Biochemist: The target is a DUF86 domain-containing protein from Planctomycetota.

Target sequence: MNPEDQIRLRHMLDAAMEIQQYAQSSIRQDLNRDKKLVHSLVRLLEIIGKAASQTSKQLRDNVPSIPWPVLIGMRNRLIHAYFSINLDVVWSTSTEDIPPLIEELSKLFNKHYENNQ

Starting nanobody, numbered sequentially rather than by an antibody scheme: EVQLVESGGGLVQPGGSLRLSCTASGMGFNIIDMGWYRQAPGNQRELAATITSLGFAKYADSVKGRFTISRDKNTVYLQMNSLKPEDTAVYYCHLRAIDARGIEYPYWGQGTQVTVSS

This is the structural model for those sequences.
């Protein structure tokens, strides 16, 4: 795994862990009234998508367990056709998809260490 | 009103393959995940596979390495390879949805029969 890919994976993992921390202290209804929380989650999700877009094709081809095209398209997934934030998607992505993403990213760092020769 | 339309079941010899599909329509809410449960006669319904909206899959131990779940928007697919007689069951499409209050609602398809016999 090249150094540039390691940097992008670290950015993704750090952002994902921050999302998980915010989501663990929240309930879905908080998104209806807490604009700071919503903007924080959206920004962190977009950081993940941007970092994913900057990974090499070789990394992405070697790690099919991560849904790279969907992550890269994160911004489009968060926005309704009326250019408003889709709070249900923000919530479900933050609570249901971020934990398995953290798991897969963490495996990559453990696997890299084991195979670093 | 949510509708789940399933297809792809049938009869196959051991070692054969089948591909199930399920399309969700009538949606006014967010889908958390979609998947497949199965139920053999006299048994409880059990998870076979689920996939999140981003594409993270989970599998029952009994099907890992043989079944592959995938999703394209509101359609979920289950590719079943190396089928065994023990895989004989009714396969139910399942989805979980969430509303603005955080309440989760399950929806189930009508089921499609998969029979693996020589």
């Amino acid at each position: 795994m090249n150094p540039e890919d390691q940097i992008r994976l670290r950015h993704m993992l750090d952002a994902a862990m921050e999302i998980q921390q915010y989501a663990q202290s929240s309930i879905r209804q908080d998104l209806n009234r807490d604009k700071k929380l919503v903007h924080s989650l959206v920004r962190l999700l977009e950081i993940i998508g941007k970092a994913a877009s900057q990974t090499s094709k070789q990394l992405r081809d070697n790690v099919p367990s991560i849904p790279w095209p969907v992550l890269i398209g994160m911004r489009n997934r968060l926005i309704h056709a009326y250019f408003s934030i889709n709070l249900d998607v923000v919530w479900s992505t933050s609570t249901e998809d971020i934990p398995p993403l953290i798991e897969e990213l963490s495996k990559l760092f453990n696997k890299h260490y084991e195979n670093n020769q | 009103e949510v509708q789940l339309v399933e297809s792809g079941g049938g009869l196959v010899q051991p070692g054969g393959s089948l591909r199930l599909s399920c399309t969700a329509s009538g949606m006014g809410f967010n889908i958390i995940d979609m998947g497949w449960y199965r139920q053999a006669p006299g048994n409880q319904r059990e998870l076979a596979a689920t996939i999140t909206s981003l594409g993270f899959a989970k599998y029952a131990d009994s099907v890992k390495g043989r079944f592959t779940i995938s999703r394209d928007k509101n359609t979920v697919y289950l590719q079943m390879n190396s089928l065994k007689p023990e895989d004989t069951a009714v396969y139910y499409c399942h989805l979980r949805a969430i509303d603005a209050r955080g309440i989760e609602y399950p929806y189930w398809g009508q089921g499609t029969q998969v029979t693996v016999s020589s």

Structural biologist: Every structure and outcome here is a computed prediction, untested by experiment.

Biochemist: The first step changes the binder's S to V at position 53, G to L at 55 and A to L at 100. S53 hydrogen-bonds to target R77 and D97, while the other two only graze the target. True or false: this would boost predicted affinity.

Structural biologist: False; it falls sharply, and the model finds no reliable pose. Lost hydrogen bonds or added bulk could be responsible. The starting design remains our reference.

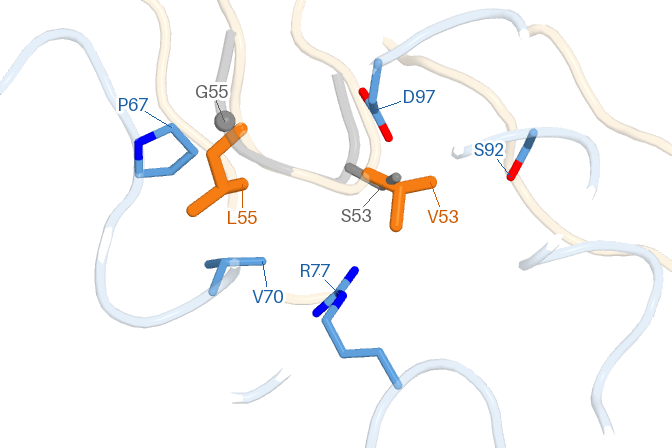
S to V at 53 and G to L at 55 near target P67, R77 and D97, with old side chains gray, new ones orange and target residues blue. Here and below, any dashes link polar atoms that lie close in one sampled model; only those that persist from model to model count as bonds in the text.

Biochemist: Next is N to H at position 30, in CDR1. N30 rests on target D88 and V89, hydrogen-bonding to S92 and the D88 backbone. Does the modelled complex tighten or loosen?

Structural biologist: It tightens, making this the reference. H30 keeps the packing and the S92 bond but loses the backbone bond, so the contacts don't explain the gain.

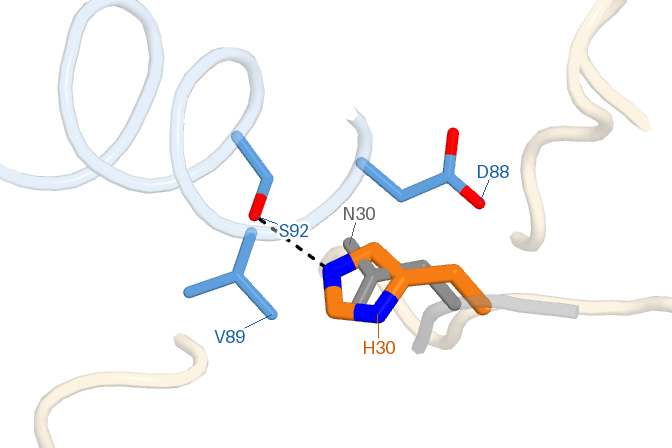
N to H at 30, with target D88, V89 and S92.

Biochemist: Would R to Q at position 101, in CDR3, be expected to raise or lower binding? R101 makes a backbone hydrogen bond to target Q29.

Structural biologist: Neither, most likely, so the reference stays. Q101 keeps that bond and adds packing on Q29. The arginine's charge seems dispensable.

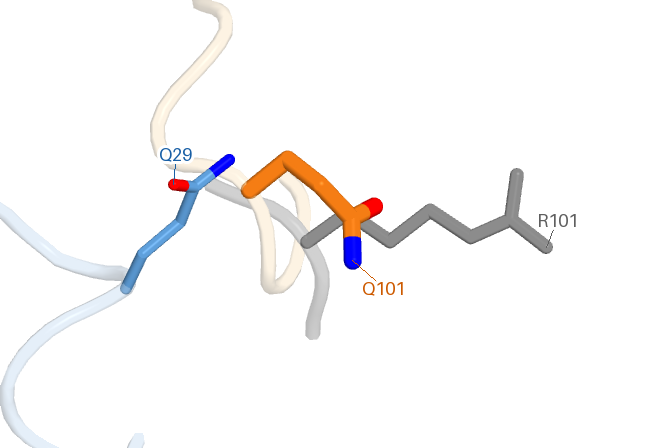
R to Q at 101, with target Q29.

Biochemist: Now T to R at position 52 and G to L at 102. T52 hydrogen-bonds to target D97; G102 brushes R28 and Q29. True or false: predicted affinity rises.

Structural biologist: False; it drops steeply, with no dependable pose. Arginine might seem suited to an acidic neighbor, but either larger side chain may lack room.

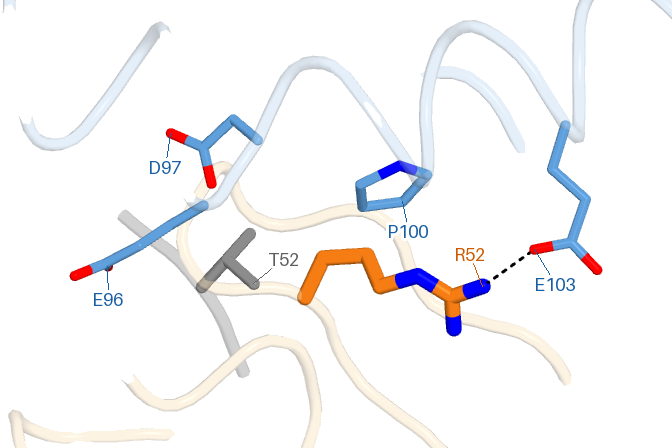
T to R at 52, with target E96 and D97.

Biochemist: What about I to L at position 98 with G to S at 102? I98 lies against target R28, which G102 only skims. Is the modelled complex tighter or looser?

Structural biologist: Tighter, and both edits carry forward. L98 packs on target D88. S102 packs on R28 and hydrogen-bonds to R28, D88 and, through the backbone, Q29. Binder E104 also no longer sits near the like-charged target E96. The hydroxyl bridging two charged residues plausibly helps, though the edits aren't separated.

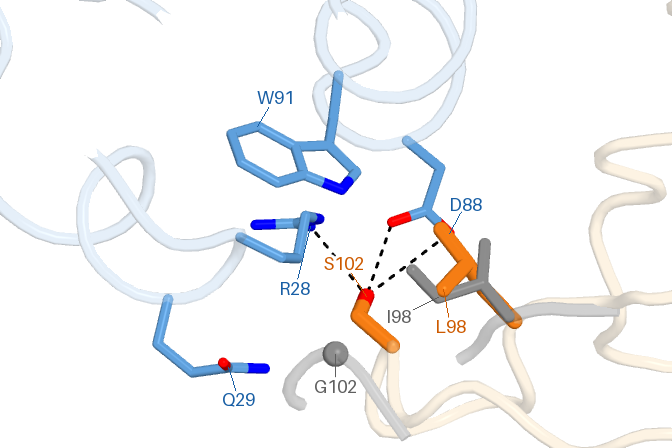
I to L at 98 and G to S at 102, with target R28, Q29 and D88.

Biochemist: Then L to Y at position 54 and S to A at 102. L54 packs on target V70, R77 and D97, with a backbone bond to D97; S102 makes that bridge. Should predicted binding rise or fall?

Structural biologist: Fall, and a long way; no convincing pose emerges. Tyrosine may crowd the leucine's site, and alanine has no hydroxyl for the bridge.

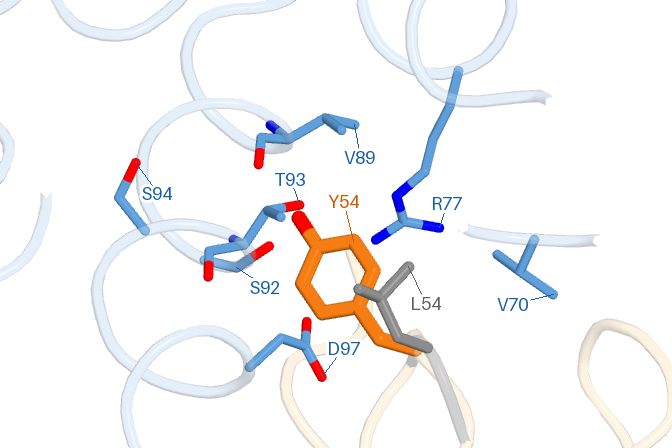
L to Y at 54, overlaid on the earlier pose, with target V70, R77 and D97.

Biochemist: Take H to V at position 30, where histidine contacts target D88 and V89 and bonds to S92. True or false: computed affinity improves.

Structural biologist: False; it stays about level, and we keep H30. Valine retains the packing without the S92 bond, and binder S53 loses its bond to D97. Packing may matter more here than hydrogen bonding.

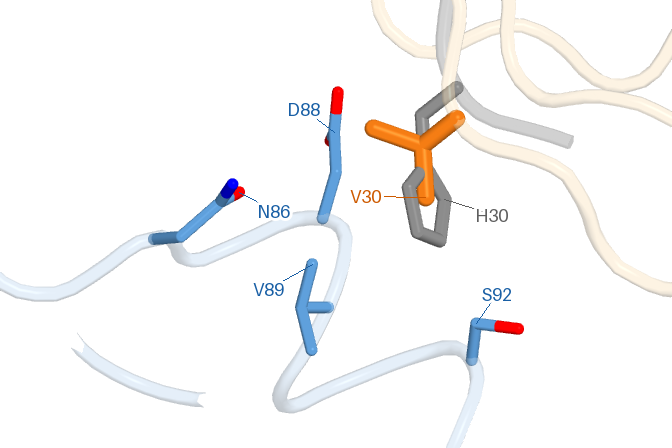
H to V at 30, with target D88, V89 and S92.

Biochemist: In CDR2, F56 sits against target P67, D97, P100 and L101. Does F to Y at position 56 tighten or loosen the modelled complex?

Structural biologist: It loosens it, so F56 stays. Tyrosine touches the same residues, but its hydroxyl may be unwelcome in this largely nonpolar patch.

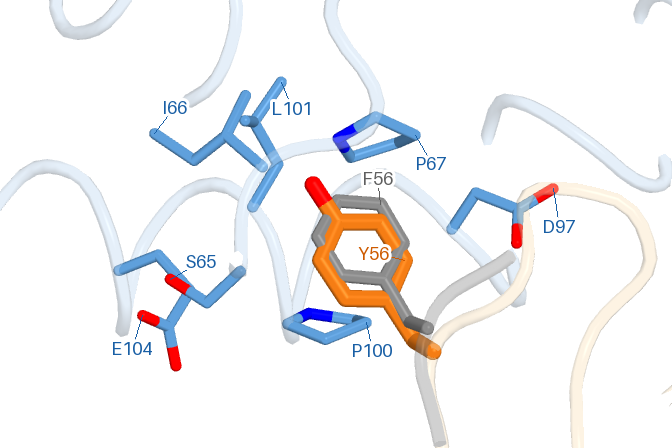
F to Y at 56, with target P67, D97, P100 and L101.

Biochemist: Next come D to S at position 33, S to R at 53 and P to E at 106. D33 sits near target E96, S53 bonds to D97, and P106 has no stable contact. Is binding expected to go up or down?

Structural biologist: Up, substantially, and all three join the reference. S33 and R53 hardly touch the target, and E106 makes no lasting contact. Binder H30 gains a bond to the D88 backbone, and T52 now packs on E96. Removing the repulsion between D33 and E96 is a plausible cause, but no edit is isolated.

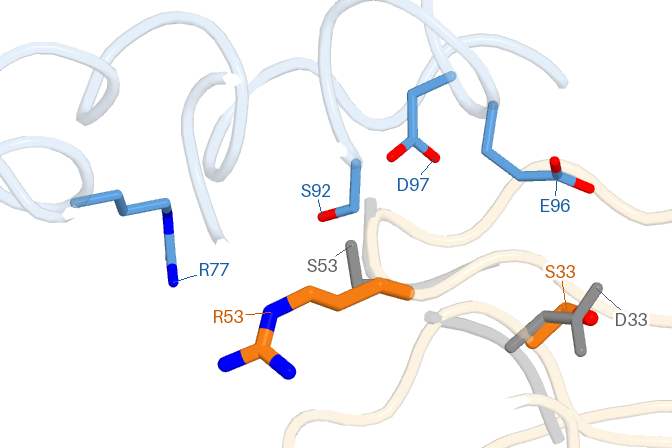
D to S at 33 and S to R at 53, with target S92, E96 and D97.

Biochemist: Consider G to A at position 55, D to W at 99 and S to V at 102. G55 grazes target D97, D99 grazes D88, and S102 bridges R28 and D88. True or false: these boost predicted affinity.

Structural biologist: False; it declines heavily. A55 and W99 make no consistent contact, and V102 rests on Q29 instead. Binder R101 gains a backbone bond to R28, but the lost bridge may outweigh that.

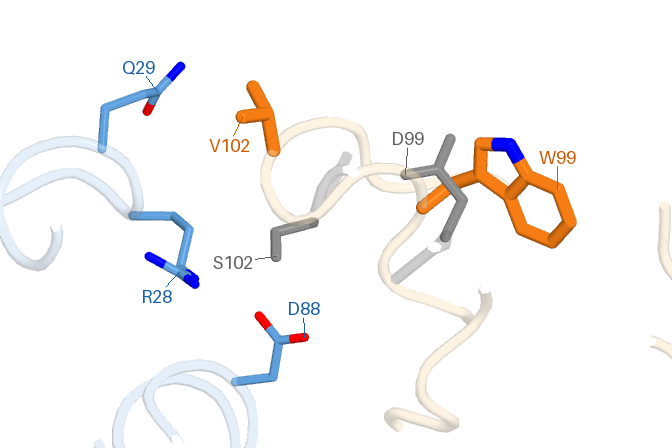
D to W at 99 and S to V at 102, with target R28, Q29 and D88.

Biochemist: And S to Y at position 33 with S to K at 102? S33 just reaches target E96, while S102 bonds to R28 and D88. Does the modelled complex tighten or loosen?

Structural biologist: It loosens greatly. Y33 packs on E96, and K102 forms a salt bridge with D88 but brings its positive charge close to R28. That repulsion, or the tyrosine's bulk, could cancel the benefit of new contacts.

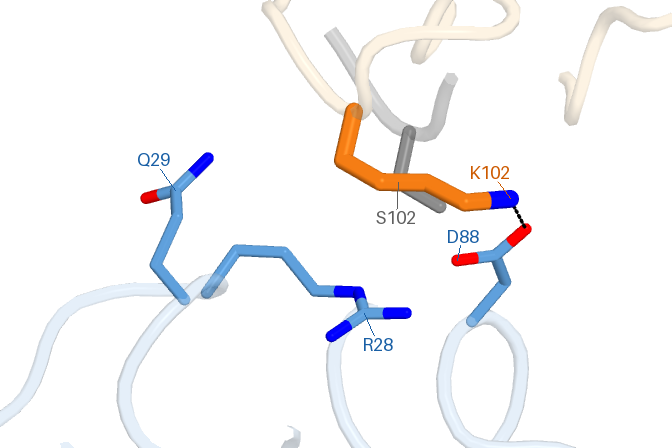
S to K at 102, with target R28, Q29 and D88.

Biochemist: This step has S to L at position 33 and L to E at 54. S33 skims target E96; L54 lies on V70 and D97. Would binding be expected to rise or fall?

Structural biologist: Fall considerably, leaving no trustworthy pose. Glutamate would put a negative charge beside D97 and nonpolar V70, though the leucine at 33 may share the blame.

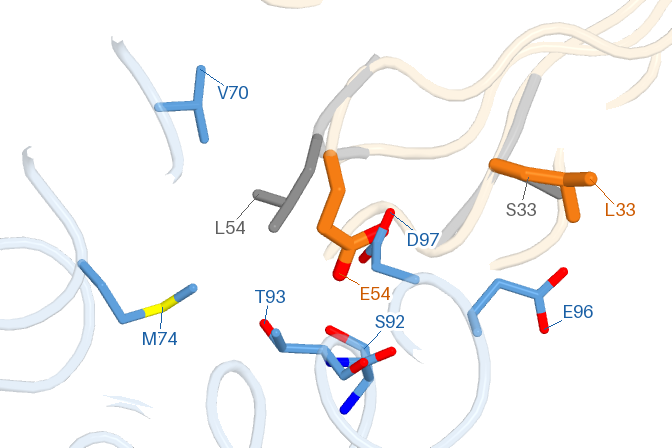
S to L at 33 and L to E at 54, overlaid on the earlier pose, with target V70, E96 and D97.

Biochemist: Now L to H at position 98, where leucine leans on target D88. True or false: predicted affinity increases.

Structural biologist: False; it decreases sharply. H98 still packs on D88, and binder I32 now touches S92, but H30 loses both hydrogen bonds and its V89 contact. The polar ring seems to disturb how CDR1 sits.

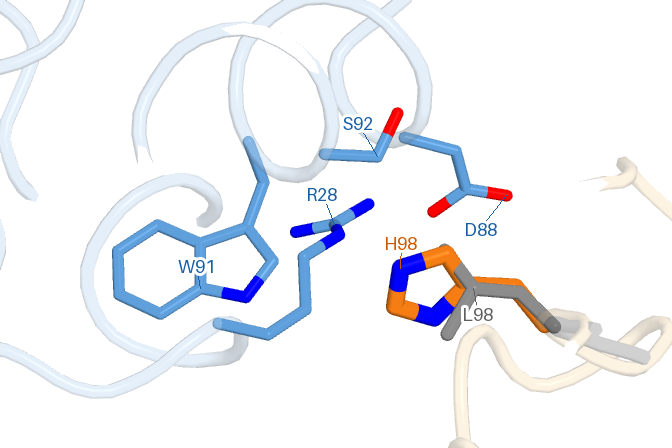
L to H at 98, with target R28, D88 and S92.

Biochemist: Then H to T at position 30, A to T at 57 and Y to E at 105. H30 contacts target D88, V89 and S92; the others have no regular partner. Is the modelled complex tighter or looser?

Structural biologist: Neither; it is about unchanged, so the reference stands. T30 keeps only the D88 packing, T57 and E105 find no partner, and binder L54 adds packing on T93. Position 30 again looks tolerant.

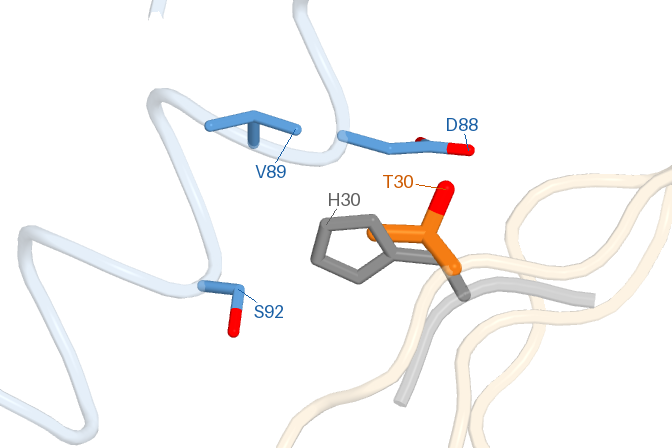
H to T at 30, with target D88, V89 and S92.

Biochemist: What of H to D at position 30, L to V at 54 and F to L at 56? H30 sits on target D88 and V89, L54 on V70 and D97, and F56 on the patch around P67. Higher or lower predicted binding?

Structural biologist: Much lower, and the model cannot place the binder reliably. Aspartate may repel D88, and the smaller hydrophobic residues may leave gaps.

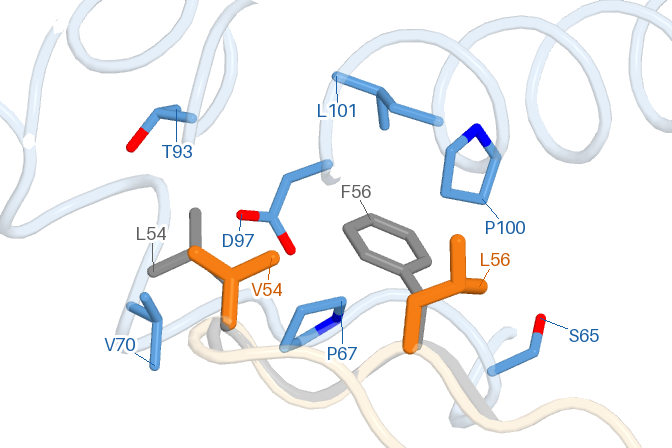
L to V at 54 and F to L at 56, overlaid on the earlier pose, with target P67, V70 and L101.

Biochemist: Take T to D at position 52. T52 packs on target E96 and hydrogen-bonds to D97. True or false: this boosts computed affinity.

Structural biologist: False; it plunges, with no credible pose. A carboxylate beside two acidic residues is probably repelled. Arginine also fared poorly here, albeit alongside another edit, so small and neutral seems safest.

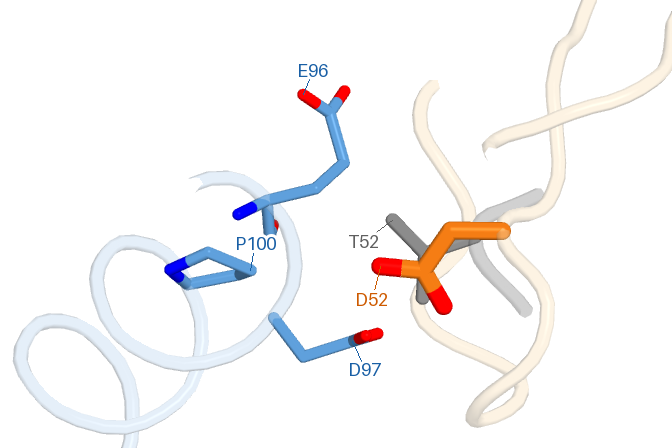
T to D at 52, overlaid on the earlier pose, with target E96 and D97.

Biochemist: Which design is best overall?

Structural biologist: The one carrying H30, S33, R53, L98, S102 and E106. It is predicted to bind far better than the start, with a confidently modelled interface.

Final sequence: EVQLVESGGGLVQPGGSLRLSCTASGMGFHIISMGWYRQAPGNQRELAATITRLGFAKYADSVKGRFTISRDKNTVYLQMNSLKPEDTAVYYCHLRALDARSIEYEYWGQGTQVTVSS

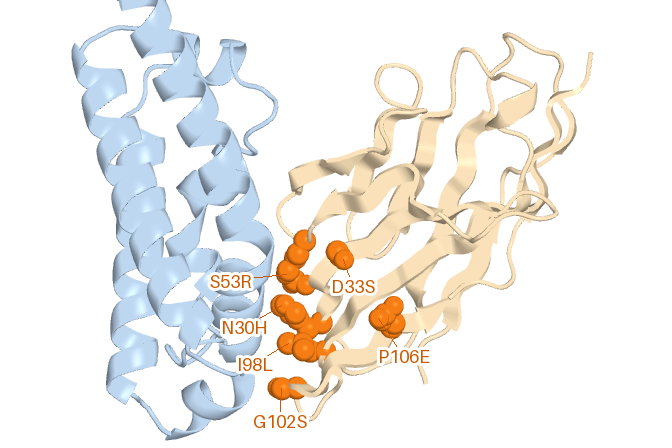
The final complex, with the target pale blue, the binder pale orange and the changed side chains as orange spheres.

Biochemist: So what does this target want from a binder?

Structural biologist: Around the target's helical E96 and D97, the predictions favor the binder's small, hydrogen-bonding T52, the packing of I32 and a salt bridge from R96. Nearby, they favor hydrophobic L54 against target V70, and F56 against P67, P100 and L101. At target R28 and D88, they favor a small hydroxyl at binder position 102, with leucine at 98. Binder position 30 packs on D88 and accepts several neutral residues.

They disfavor aspartate at 52, tyrosine at 56 and histidine at 98. Less certainly, since these edits come in combination, avoid acidic residues at 30, 33 and 54, bulk at 33 and 52, resizing L54, and replacing the serine at 102.